# Side-chain swaps in a minibinder against a winged helix-turn-helix protein

Target, a winged helix-turn-helix domain-containing protein: MKRGRPAIRNLMHDTILSVLTETQVPLTVSNLARFASEKTGRVLSWNTAQKYVQELVEVNKVQPITLPHSKEPGKEGLTVYTLKK

Starting minibinder, 93 residues: QTIAKEFFKFLKKNKKLRKLEIEKAEEYFGGKKEAEEFMSEESLSKFPEEILKRQLDLYKELYEKSKFFSEEQVLFGIAEQQVATYLYLKLQQ

Predicted starting complex, target first:
């Protein structure tokens, strides 16, 4: 079980919230990672971005919206994330 | 409908990124005309929802495999977000 450094985790949490505020569009994990990486100059991997945005969901700052998905086995729908009101 | 319209408006105003997007997509989609069709809001309404879902999964995979900060990563991220936004707006209706 790994944790990011608290300062970097907090930076990325704040950056993700800023990205959602500035774009006003529910974003995929890919684009959260991309925009957060651009804003901080630090690479935020897809897996780490997913972890951080899920942490923001757990504390009710971000809302997940699951998009329709195919019925194929082993494939789940894509989720987009927006600010919780 | 405002969210998709604002996203496409942003892409249109960023002429250098749009030109790069089309140039990189040409090989992937088999021609400049095809690339422009797949990267337009009108093409999203032409494809069945199941095809769009598969495109979404493909763009996500291509993004994940792209080198960070590369032109390809930006292209696949934009394409993924276009499809995701369209599906989200359909869900709202």
């Amino acid at each position: 079980m790994k944790r990011g450094r608290p300062a970097i985790r907090n930076l990325m949490h704040d950056t993700i919230l800023s990205v959602l505020t500035e774009t006003q569009v529910p974003l995929t994990v890919s684009n959260l990672a991309r925009f957060a990486s651009e804003k901080t100059g630090r690479v935020l991997s897809w897996n780490t971005a997913q972890k951080y945005v899920q942490e923001l969901v757990e504390v009710n700052k971000v809302q997940p919206i699951t998009l329709p998905h195919s019925k194929e086995p082993g494939k789940e729908g894509l989720t987009v994330y927006t600010l919780k009101k | 409908q405002t969210i998709a319209k604002e996203f496409f408006k942003f892409l249109k105003k960023n002429k250098k990124l749009r030109k790069l997007e089309i140039e990189k997509a040409e090989e992937y989609f088999g021609g400049k005309k095809e690339a422009e069709e797949f990267m337009s809001e009108e093409s999203l309404s032409k494809f069945p929802e199941e095809i769009l879902k598969r495109q979404l999964d493909l763009y996500k995979e291509l993004y994940e495999k792209s080198k960070f900060f590369s032109e390809e990563q930006v292209l696949f991220g934009i394409a993924e977000q276009q499809v995701a936004t369209y599906l989200y707006l359909k869900l709202q209706q």

The target site comprised an extended stretch from Val25 to Thr28, a helix bearing Ser30, Asn31 and Arg34, and a loop spanning Leu67 to Leu78. All structures and outcomes here were computed, not measured, and experiments might disagree.

Each candidate carried swaps in the incumbent, the best binder so far.

## 1. Positions 50, 56 and 63

Swapping glutamate 50 to asparagine, leucine 56 to tyrosine and tyrosine 63 to methionine left predicted binding about unchanged. Position 56 lost target Leu78, and position 63 lost target Ser30, Arg34 and Trp46. The binder shifted, gaining perhaps compensating contacts with target Val25, His69 and Ser70. The starting design remained the incumbent.

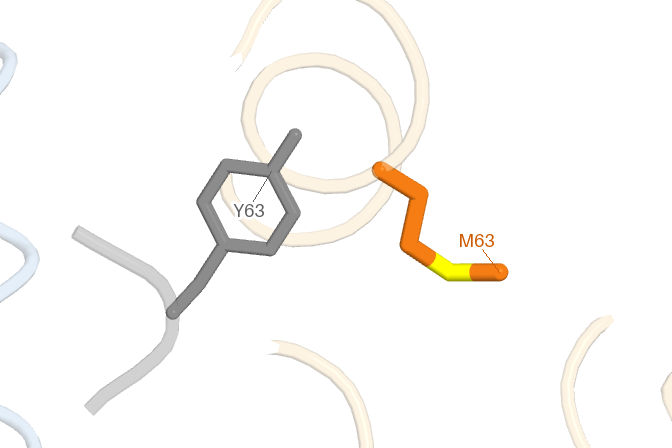
Tyrosine 63 (gray, overlaid on the new pose) to methionine (orange), with no target residues (blue elsewhere) near enough to draw. The close-ups each come from a single predicted structure, whose polar contacts are dashed; the text counts only contacts that most of the models share.

## 2. Position 73

With glutamine 73 swapped to glutamate, the complex was predicted to be more stable. A glancing contact with target Arg34 became a hydrogen bond from the binder's backbone, possibly encouraged by charge attraction. The pose shifted, and binder Tyr28 replaced Lys53 against target His69. This candidate became the incumbent.

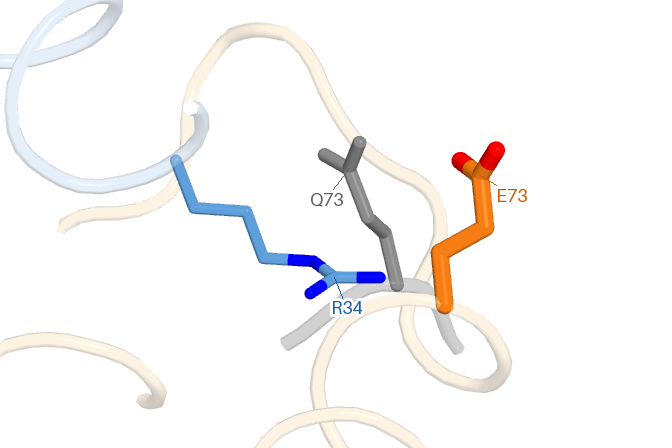
Glutamine 73 to glutamate, with target Arg34.

## 3. Position 81

The computed effect of glutamine 81 to asparagine was negative for binding. Asparagine kept contact with target Leu27 and Asn31 but lost the hydrogen bonds to the target backbone at Pro26 and Thr28. One methylene shorter, it probably could not reach them.

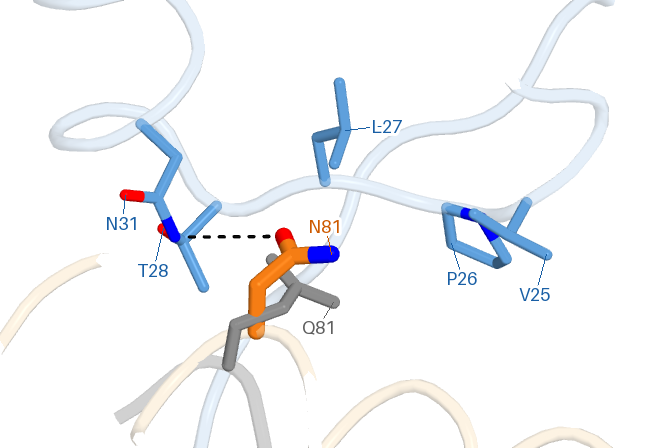
Glutamine 81 to asparagine, with target Pro26, Leu27, Thr28 and Asn31.

## 4. Positions 28, 73 and 74

Swapping tyrosine 28 to valine, glutamate 73 to aspartate and valine 74 to tyrosine weakened predicted binding. Position 28 traded its packing against target Pro68, His69 and Leu78 for a backbone hydrogen bond with Ser70. Binder Asp73 kept the bond to target Arg34, and Tyr74 added one to target Glu38. Losing the ring at 28 may have outweighed the gains, though no swap was isolated.

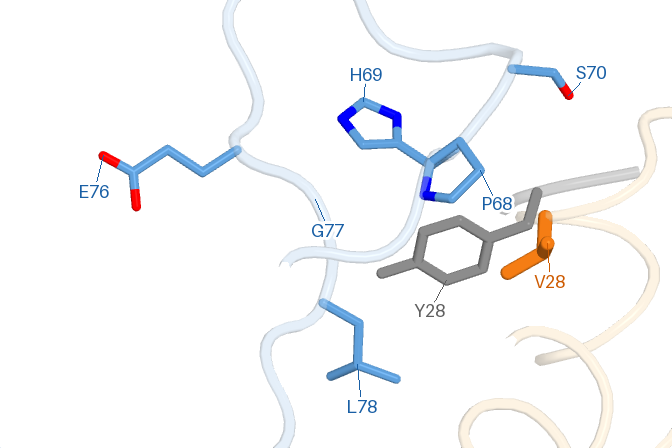
Tyrosine 28 to valine, with target Pro68, His69, Ser70 and Leu78.

## 5. Positions 29, 54 and 58

With phenylalanine 29 swapped to leucine, arginine 54 to lysine and leucine 58 to glutamate, the modelled complex was more stable. The binder's backbone at 29 gained a hydrogen bond to target Ser70. Position 54 loosened its contact with target Gln24, while 58 left target Thr23 but stayed against Phe35. Credit could not be divided, and all three swaps were carried forward.

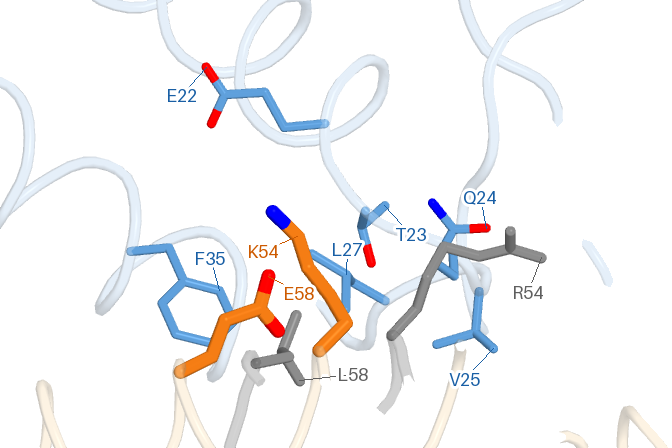
Arginine 54 to lysine and leucine 58 to glutamate, with target Thr23, Gln24 and Phe35.

## 6. Position 91

Against the incumbent, leucine 91 to glutamate was computed to be strongly negative for binding. Leucine had rested on target Pro68, and the candidate had no reliable pose. Placing a charge beside a nonpolar ring can be costly, but this contact alone did not explain so large a loss.

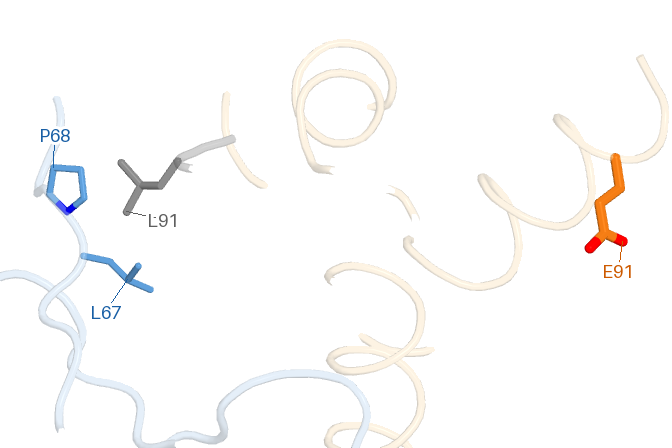
Leucine 91 to glutamate, overlaid on the earlier pose, with target Leu67 and Pro68.

## 7. Positions 51, 58 and 80

Swapping isoleucine 51 to valine, glutamate 58 to asparagine and glutamate 80 to glutamine greatly weakened predicted binding. Positions 51 and 58 had lain against target Val25 and Phe35, while 80 had hydrogen-bonded to target Thr28 and Ser30. A neutral amide might hold those hydroxyls less firmly than a carboxylate, but without a dependable pose the cause remained open.

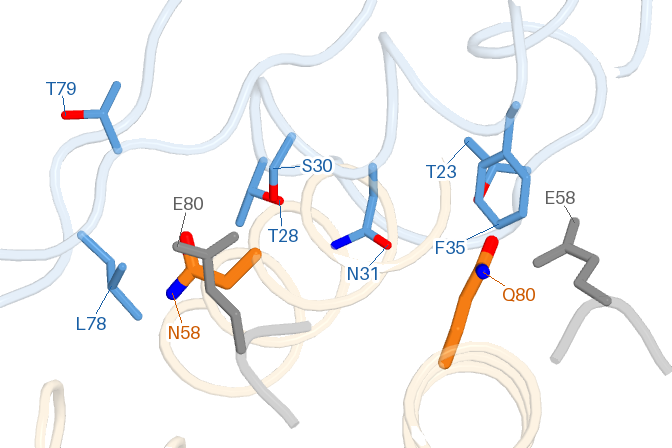
Glutamate 80 to glutamine and glutamate 58 to asparagine, overlaid on the earlier pose, with target Thr28, Ser30 and Phe35.

## 8. Positions 30, 77 and 84

With glycine 30 swapped to tryptophan, glycine 77 to leucine and alanine 84 to aspartate, the complex was expected to be far less stable. The glycine backbones had bonded to target Ser70 and Asn31, respectively, and the alanine had grazed target Leu67, Leu78 and Val80. The candidate could not be placed reliably, perhaps through crowding or burial of a charge.

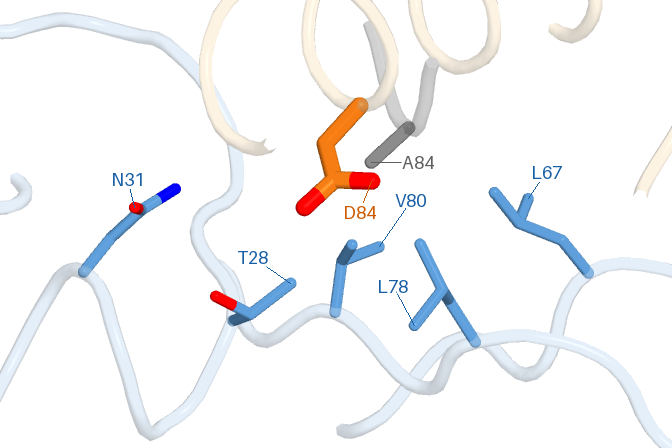
Alanine 84 to aspartate, with target Thr28, Leu67, Leu78 and Val80.

## 9. Positions 28, 50 and 81

The computed outcome of tyrosine 28 to phenylalanine, glutamate 50 to tyrosine and glutamine 81 to isoleucine was strongly negative for binding. Position 28 had lain against target His69, Gly77 and Leu78, and position 50 against target Gln24. No trustworthy pose emerged. Isoleucine's side chain could not reproduce glutamine's hydrogen bonds to the target backbone, a plausible contributor.

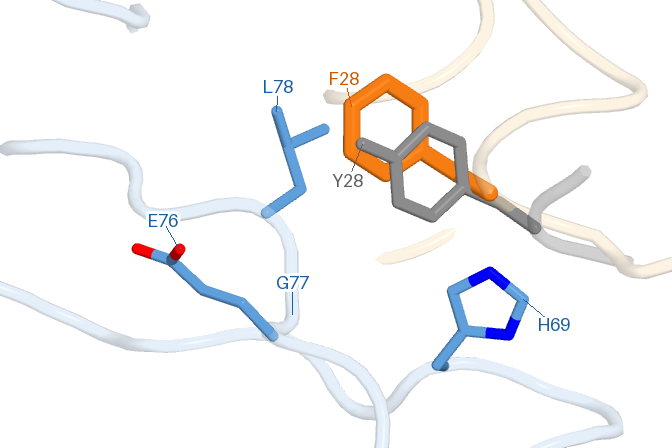
Tyrosine 28 to phenylalanine, with target His69, Gly77 and Leu78.

## 10. Position 51

Swapping isoleucine 51 to methionine left predicted binding essentially unchanged. Both side chains rested against target Val25, suggesting that this nonpolar contact accepted either shape. The incumbent kept isoleucine.

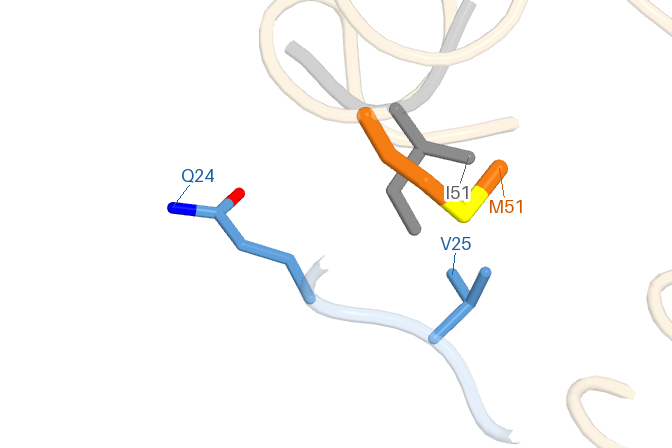
Isoleucine 51 to methionine, with target Gln24 and Val25.

## 11. Positions 54, 68 and 80

With lysine 54 swapped to isoleucine, phenylalanine 68 to isoleucine and glutamate 80 to glutamine, the modelled complex was far less stable. The lysine had only brushed the target, but the phenylalanine had covered target Ser37, Glu38 and Gly41 through Val43. As in candidate 7, the pose became uncertain, casting suspicion on the shared swap at 80, although the lost ring may also have mattered.

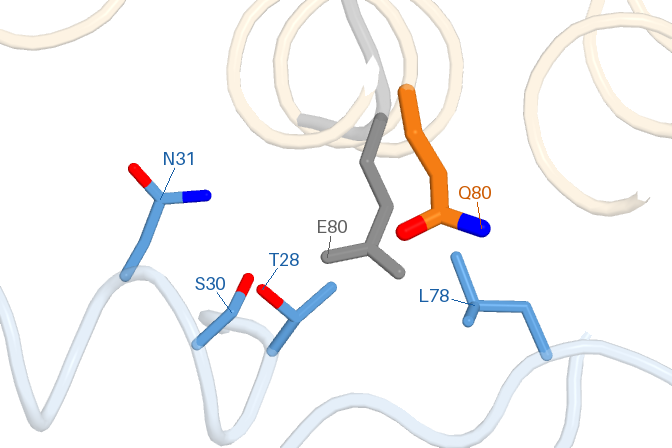
Glutamate 80 to glutamine, with target Thr28, Ser30, Asn31 and Leu78.

## 12. Positions 21, 63 and 82

Together, glutamate 21 to glutamine, tyrosine 63 to isoleucine and glutamine 82 to arginine were computed to be positive for binding. None of these positions touched the target consistently, before or after, so the effect was presumably indirect. Binder Val83 and Thr85 gained packing against target Leu78 and Val25, respectively, while binder Gly77 lost its bond to target Asn31. This candidate became the incumbent.

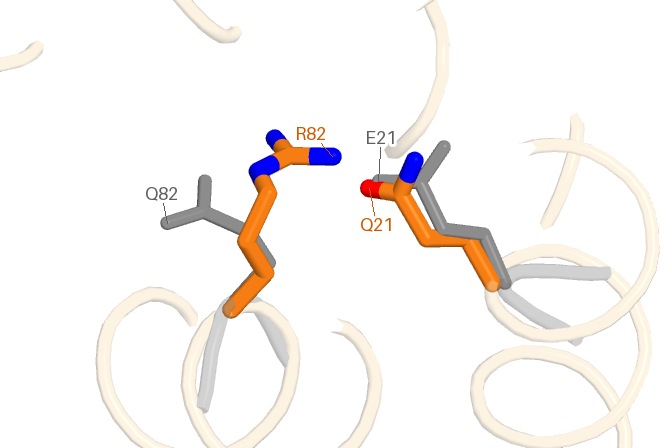
Glutamate 21 to glutamine and glutamine 82 to arginine, with no target residue near enough to draw.

## 13. Positions 2, 47 and 91

Swapping threonine 2 to serine, phenylalanine 47 to tyrosine and leucine 91 to glutamate left predicted binding about the same. Positions 2 and 47 made no lasting target contact, and binder Tyr88 lost target Ile65. Glutamate lay against target Pro68, as leucine had. Its penalty in candidate 6 therefore seemed to depend on the rest of the sequence. The incumbent stood.

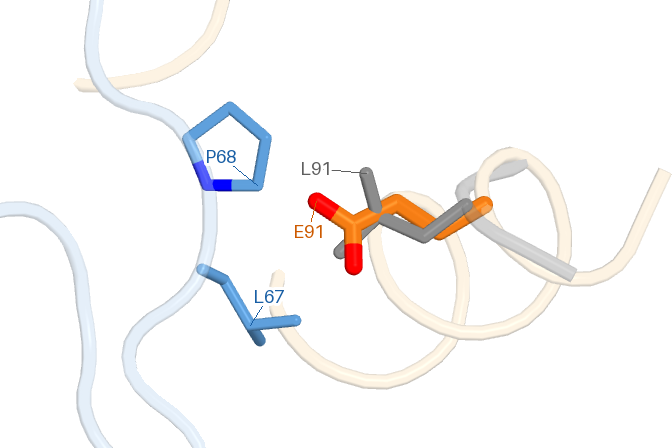
Leucine 91 to glutamate, with target Leu67 and Pro68.

## 14. Position 65

With lysine 65 swapped to arginine, the complex was predicted to be about as stable as before. Both cations merely grazed target Glu38. Contacts lost elsewhere, with target Gln24 and Glu38, had little apparent cost. The swap was not kept.

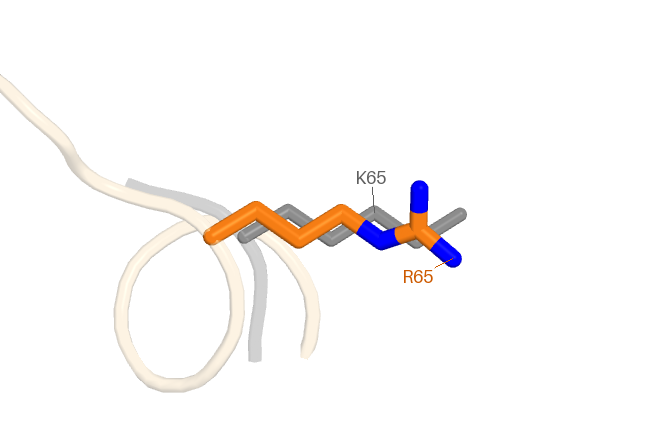
Lysine 65 to arginine, with no target residue near enough to draw.

## 15. Position 22

The computed effect of isoleucine 22 to lysine on binding was roughly flat. Neither residue engaged the target steadily, which probably explained the tolerance for a new charge. The incumbent remained.

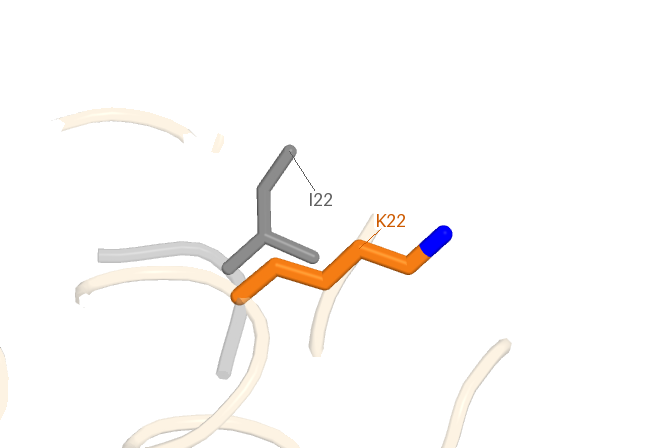
Isoleucine 22 to lysine, with no target residue near enough to draw.

## 16. Positions 62, 81 and 88

Swapping leucine 62 to arginine, glutamine 81 to glutamate and tyrosine 88 to phenylalanine weakened predicted binding. Position 62 kept target Phe35 but lost Arg34, while the ring at 88 still met target Pro26 and Ile65. Position 81 lost its hydrogen bonds to target Pro26, Thr28 and Asn31. A carboxylate cannot donate to backbone carbonyls, which probably contributed.

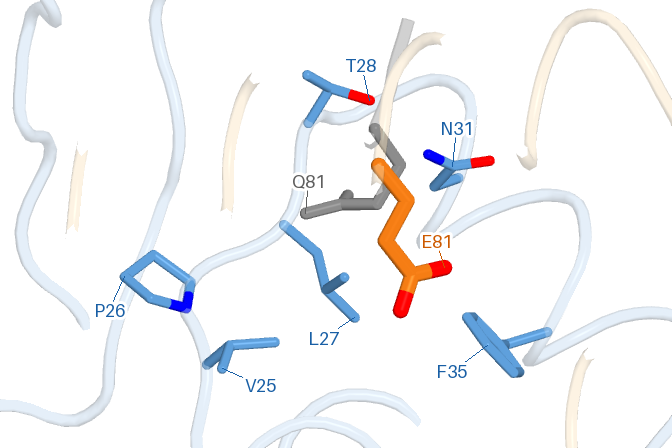
Glutamine 81 to glutamate, with target Pro26, Leu27, Thr28 and Asn31.

## The final design and what the predictions favored

Candidate 12 was best overall, with far better predicted binding than the start. It combined the swaps of candidates 2, 5 and 12.

Final sequence: QTIAKEFFKFLKKNKKLRKLQIEKAEEYLGGKKEAEEFMSEESLSKFPEEILKKQLDEYKELIEKSKFFSEEEVLFGIAEQRVATYLYLKLQQ

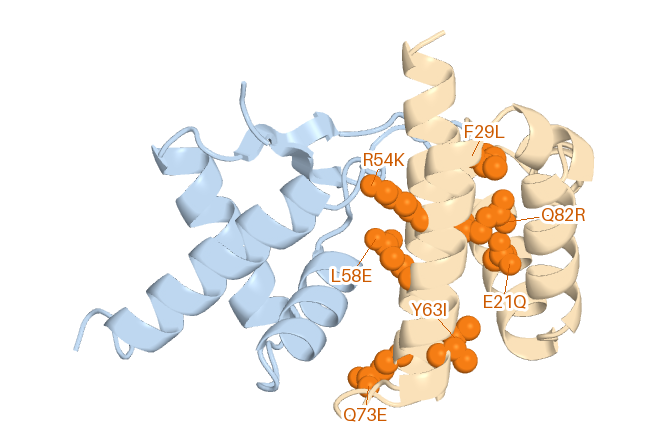
The final complex, with the target pale blue, the binder pale orange and changed side chains as orange spheres.

The predictions favored a polar center on the binder. Glutamine at 81 had the reach and donor group to bond to the target backbone at Pro26 and Thr28. Glutamate was preferred at 73, near target Arg34, and probably at 80, facing target Thr28 and Ser30.

Around that center, the favored design placed aromatic rings at 28, 68, 69 and 88, and nonpolar chains at 51 and 62, against target Val25 and Phe35. Its backbone from 27 to 30 bonded to target His69 and Ser70. None of these was shown individually to be essential.

The predictions argued against shortening Gln81 and, in one background, against glutamate at 91. Less certainly, since the swaps came in groups, they disfavored removing the amide at 81, neutralizing Glu80, losing the rings at 28 and 68, and adding bulk or charge at the binder's small residues 30, 77 and 84.